# Designing an antibody Fv against a PqqD family protein from Holdemanella

Target (residues unprefixed): MKLKDNFITHMSNGEQILVDVSGEFSGLIRNNESAARIVDCLKTETSVSKIVEQLSLEYEASNEELESAVKTVIDKLRSVGAIDE

Starting Fv (heavy chain H: and light chain L:, each numbered sequentially): VH: QVQLQQSGAELVRPGTSVKISCKASGYTFTKQYMGWVKQRPGHGLEWIGDIYPGDGRTNYNEKFKGKATLTADTSSSTAYMQLSSLTSEDSAVYFCATDDFELGYWGQGTTLTVSS VL: DIQMTQSSSSFSVSLGDRTTITCKASEDIYRVVAWFQQKPGNAPRLLISGGKKLQTGVPSRFSGSGSGKDYTLSITSLQTEDVATYYCQQYFDSPLTFGGGTKLEIK

All structures and binding outcomes here were computed, and none was tested by experiment.

## Step 1: H:D50->N, H:F101->M and L:Y30->F

Of the two, the parent sequence and this variant, the parent was by far the better predicted binder. H:D50 in CDR-H2 had formed a salt bridge with the target's R30, H:F101 in CDR-H3 had packed against F25 and V80, and L:Y30 in CDR-L1 had grazed V21. The variant could not be placed confidently, leaving the cause open.

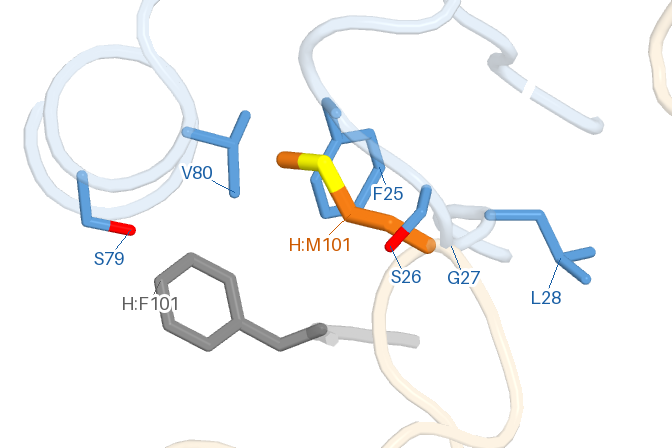
H:F101->M overlaid on the earlier pose near F25 and V80, with the old side chain gray, the new one orange and the target blue. These views use one predicted model apiece and draw its polar contacts as dashes; the text follows the consensus of the predictions, so the two can differ.

## Step 2: H:Y33->W, L:S49->L and L:F92->T

Relative to the parent sequence, these replacements made a much poorer predicted binder. H:Y33 in CDR-H1 had rested against R30, and framework L:S49 had brushed S26. L:F92 in CDR-L3 had met H10 through packing and a backbone hydrogen bond. No reliable pose emerged, perhaps because of added bulk or the lost ring.

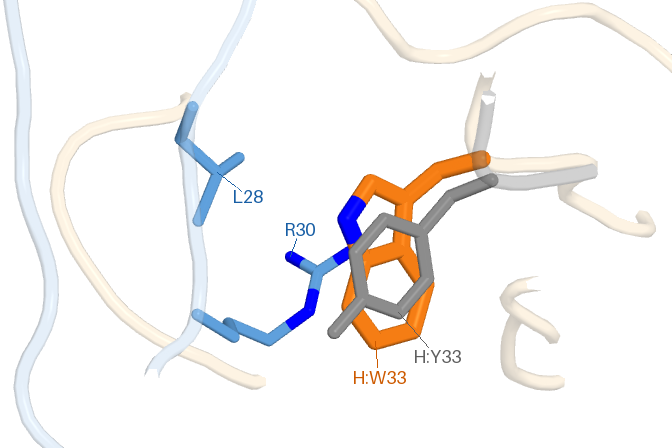
H:Y33->W overlaid on the earlier pose beside L28 and R30.

## Step 3: H:D50->K and H:F101->W

Incorporating this pair was predicted to reduce affinity sharply. Lysine put a positive charge where aspartate had paired with R30, suggesting repulsion, while tryptophan enlarged the ring that had met F25 and V80. The pose was too uncertain to check either effect.

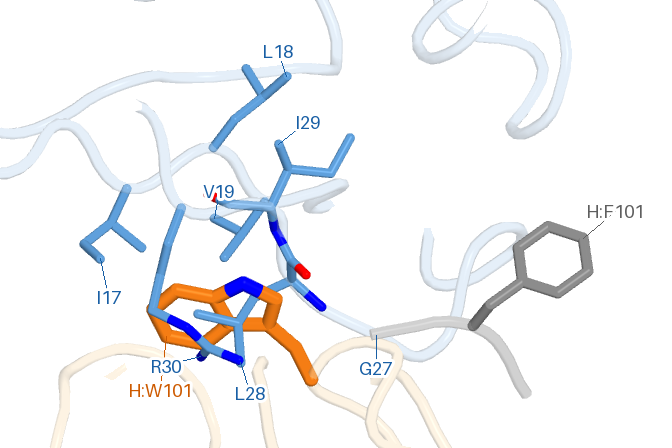
H:F101->W overlaid on the earlier pose near I17, L28 and R30.

## Step 4: H:F101->G, L:V32->E and L:L96->V

Under these replacements, predicted affinity fell steeply. Glycine removed the H:F101 ring, and glutamate brought charge to a CDR-L1 position that had packed against nonpolar V19. L:L96 in CDR-L3 had lacked a steady contact. Lost hydrophobic packing was a plausible cause, but the model found no dependable pose.

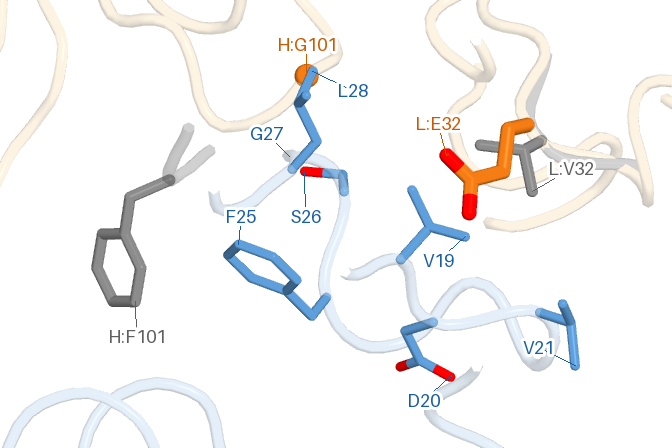
L:V32->E and H:F101->G overlaid on the earlier pose near V19, F25 and L28.

## Step 5: L:R31->E

Between the parent sequence and this variant, neither was the clearly better predicted binder. The CDR-L1 arginine had only skimmed V21, and glutamate made no lasting contact. The position seemed peripheral enough to tolerate a charge reversal.

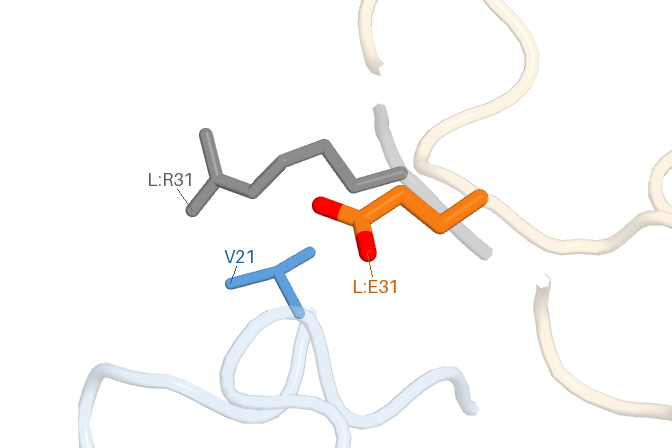
L:R31->E beside the target's V21.

## Step 6: H:D50->N

Compared with the parent sequence, this replacement alone made a far poorer predicted binder, with no trustworthy pose. Asparagine kept aspartate's size but lacked its charge, implying that the salt bridge to R30 was an anchor. That loss could have been enough to explain steps 1 and 3.

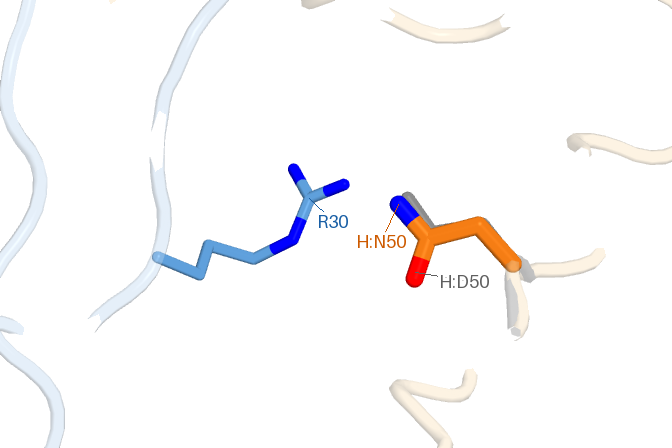
H:D50->N overlaid on the earlier pose beside R30.

## Step 7: H:N59->E and H:F101->E

Introducing these glutamates was predicted to reduce affinity. H:N59 in CDR-H2 had lightly touched E15 and R30. The binding mode became uncertain; repulsion from E15 or a charge against nonpolar F25 and V80 could have been responsible.

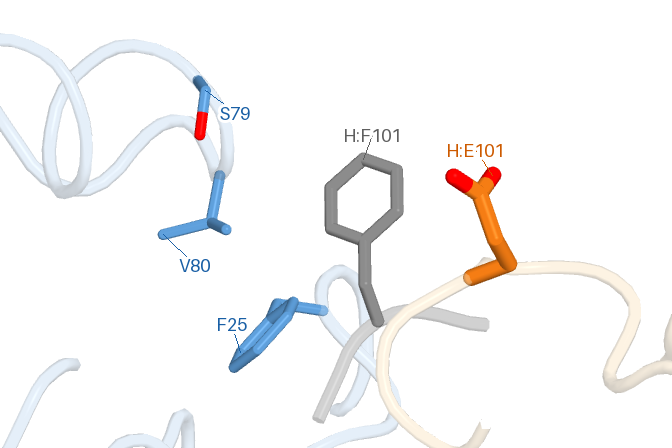
H:F101->E overlaid on the earlier pose near F25, S79 and V80.

## Step 8: H:D100->W and L:V32->I

With this pair, modelled affinity moved far downward. H:D100 in CDR-H3 had grazed G27 and L28, and L:V32 had sat against V19. Both side chains grew, so crowding was possible, though no convincing pose was available to show it.

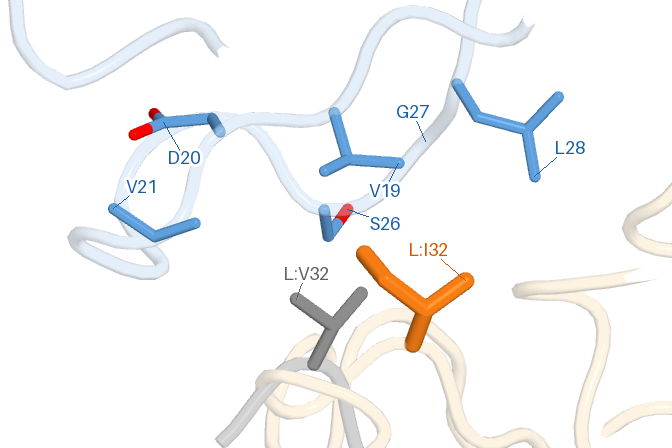
L:V32->I near the target's V19, S26 and L28.

## Step 9: H:K31->R

The parent sequence and this variant were about equal as predicted binders. Neither side chain at this CDR-H1 position held a target contact. Elsewhere, H:F101 traded F25 for L28, L:Y30 packed against V21, and L:R31 hydrogen-bonded to V21's backbone, all without clear benefit.

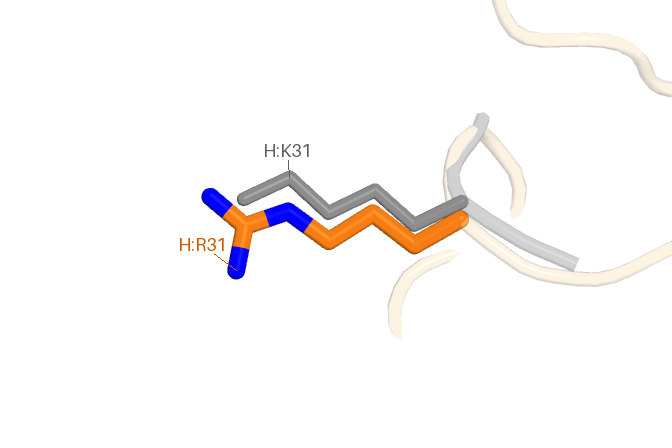
H:K31->R with the old binder overlaid on the new pose and no target residue close enough to draw.

## Step 10: L:R31->F, L:Y91->Q and L:F92->T

Relative to the parent sequence, this trio made a much weaker predicted binder that could not be positioned reliably. L:R31 had been marginal, but L:Y91 in CDR-L3 had covered S26, G27 and L28, and L:F92 had lain against H10. Exchanging both rings for smaller polar groups probably cost useful packing.

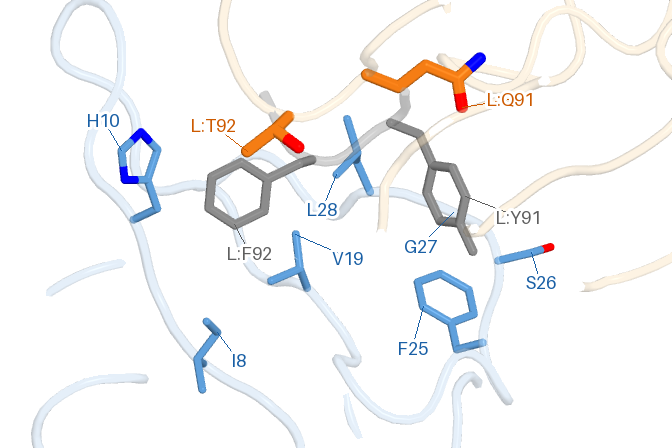
L:F92->T and L:Y91->Q near the target's H10, S26, G27 and L28.

## Step 11: H:F101->Y

Incorporating this replacement was predicted to boost affinity, and the variant became the parent sequence. Phenylalanine had packed against F25 and V80, whereas tyrosine only brushed S26. L:Y30 gained packing against V21, and L:R31 a hydrogen bond to its backbone. Those had also appeared in step 9 without benefit, so the contacts did not readily explain the gain.

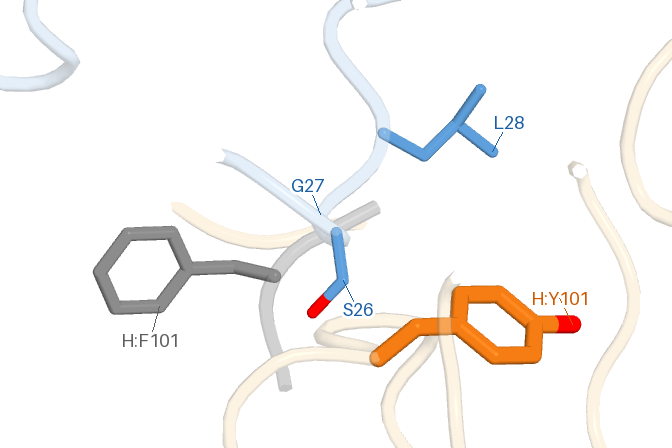
H:F101->Y near S26, G27 and L28, with the old binder overlaid on the new pose.

## Step 12: L:F92->L and L:S94->T

Under these CDR-L3 replacements, predicted affinity dropped greatly and the pose became doubtful. L:F92 had packed against H10 and V19, and the backbones of L:F92 and L:S94 had hydrogen-bonded to H10 and S12, respectively. Losing the flat ring or adding a branch may have disturbed that close fit.

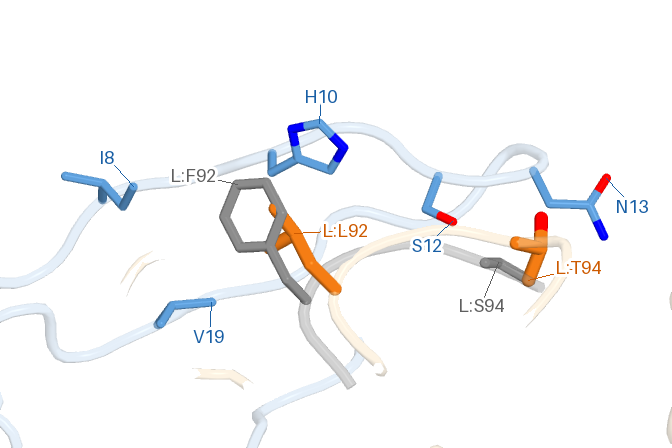
L:F92->L and L:S94->T near the target's H10, S12 and V19.

## Step 13: H:N59->P

Neither the parent sequence nor this variant stood out as the better predicted binder, so the parent stayed. Proline kept the packing against N13 but lost asparagine's hydrogen bonds to N13 and E15. New hydrogen bonds may have compensated: H:D55 to N32, and both L:S94 and the H:Y60 backbone to N13.

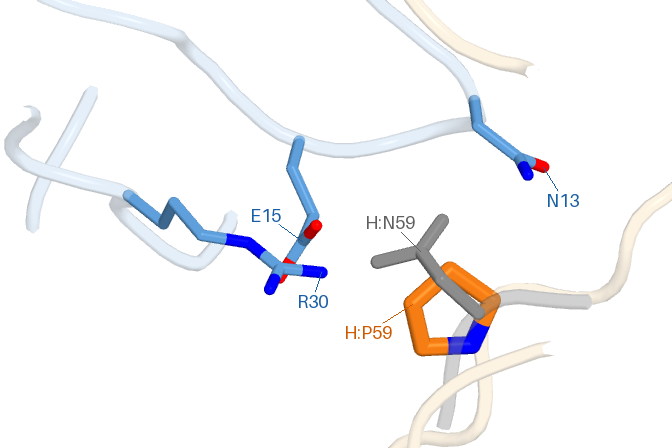
H:N59->P near the target's N13, E15 and R30.

## Step 14: H:N59->P and L:L96->F

Relative to the parent sequence, this pair made a far better predicted binder, and both replacements were kept. Proline packed against N13 and E15, and the new hydrogen bonds of step 13 returned. Where leucine had made no steady contact, L:F96 reached I17, L28 and R30. Since proline alone had been neutral, the gain pointed to phenylalanine, probably filling a largely hydrophobic gap.

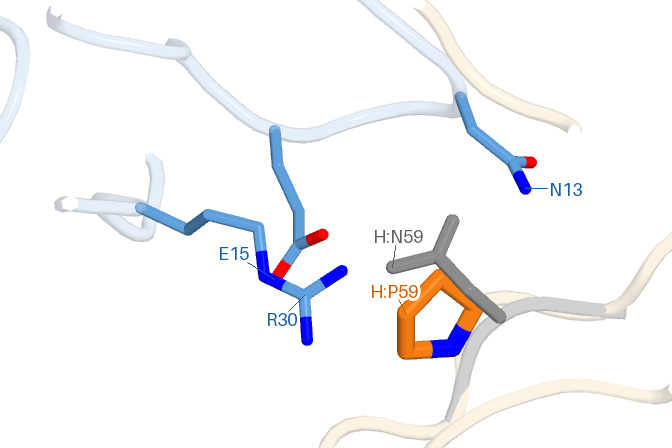
H:N59->P with the target's N13, E15 and R30.

## Step 15: H:E102->D, H:L103->P and L:Y30->F

Incorporating these replacements was predicted to raise affinity, and all were carried forward. In CDR-H3, H:E102 had packed against G27, while the shorter aspartate only skimmed F25, S26 and G27. Neither residue at H:103 made steady contact, and L:F30 kept the packing against V21. L:K52 gained contact with G23, while L:F96 lost R30. Proline may have stiffened the loop, but no replacement could be credited individually.

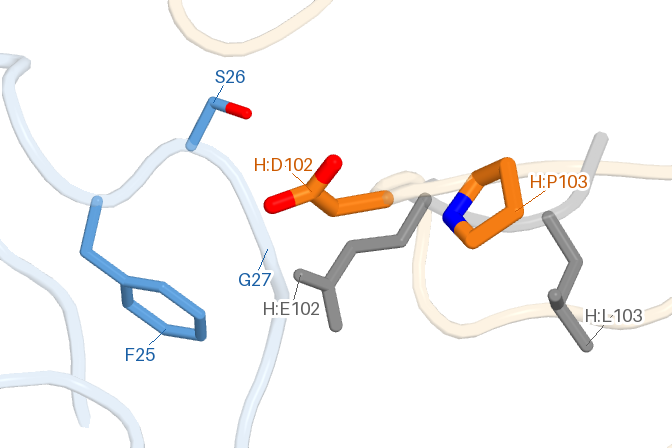
H:E102->D and H:L103->P with the target's F25, S26 and G27.

## Step 16: H:K31->D

Under this replacement, predicted affinity barely moved, and the parent sequence stayed. Like lysine and arginine, aspartate made no stable target contact here, which probably explained why charge mattered so little.

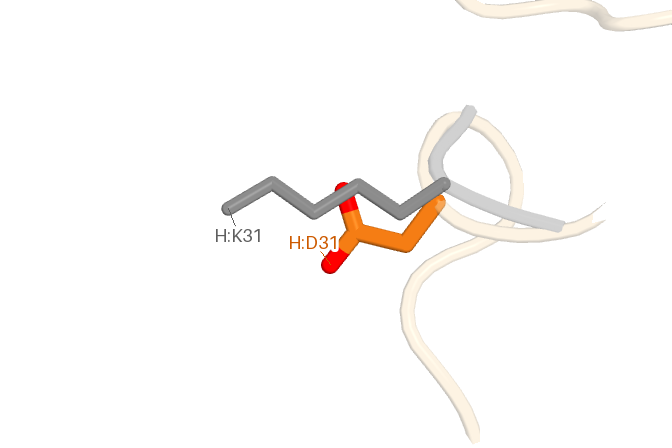
H:K31->D, with no target residue close enough to draw.

## What this target wants from a binder

The best design came from step 15 and carried H:N59->P, H:F101->Y, H:E102->D, H:L103->P, L:Y30->F and L:L96->F. It was a far better predicted binder than the start, with a confidently modelled interface.

Final Fv: VH: QVQLQQSGAELVRPGTSVKISCKASGYTFTKQYMGWVKQRPGHGLEWIGDIYPGDGRTPYNEKFKGKATLTADTSSSTAYMQLSSLTSEDSAVYFCATDDYDPGYWGQGTTLTVSS VL: DIQMTQSSSSFSVSLGDRTTITCKASEDIFRVVAWFQQKPGNAPRLLISGGKKLQTGVPSRFSGSGSGKDYTLSITSLQTEDVATYYCQQYFDSPFTFGGGTKLEIK

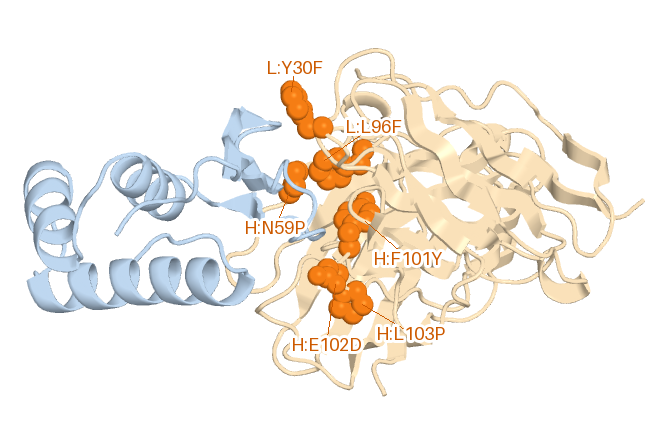
The final complex, with the target pale blue, the binder pale orange and side chains that differ from the start as orange spheres.

The predictions favored acidic side chains around the target's R30. H:D50 and H:D99 formed salt bridges to it while H:Y33 packed alongside, and even neutralizing H:D50 was very costly.

They also favored aromatic rings on the surface formed by I17, V19, V21 and L28. The clearest case was L:F96 against I17 and L28, tested alongside H:P59. H:Y101, preferred over phenylalanine, finished against L28 together with L:Y91. L:F92 covered H10 and V19, small nonpolar L:V32 met V19, and L:F30 met V21.

Polar contacts completed the modelled interface. L:F92, L:D93 and L:S94 hydrogen-bonded along H10, S12 and N13, H:R57 paired with E15, and H:D55 bonded to N32.

The predictions argued most directly against losing the negative charge at H:50. Variants that removed the rings at L:Y91 or L:F92, replaced L:V32, or put anything but tyrosine in place of H:F101 also fared poorly, though always with other replacements present. Charge changes at H:31, and at L:31 in the starting design, made little predicted difference.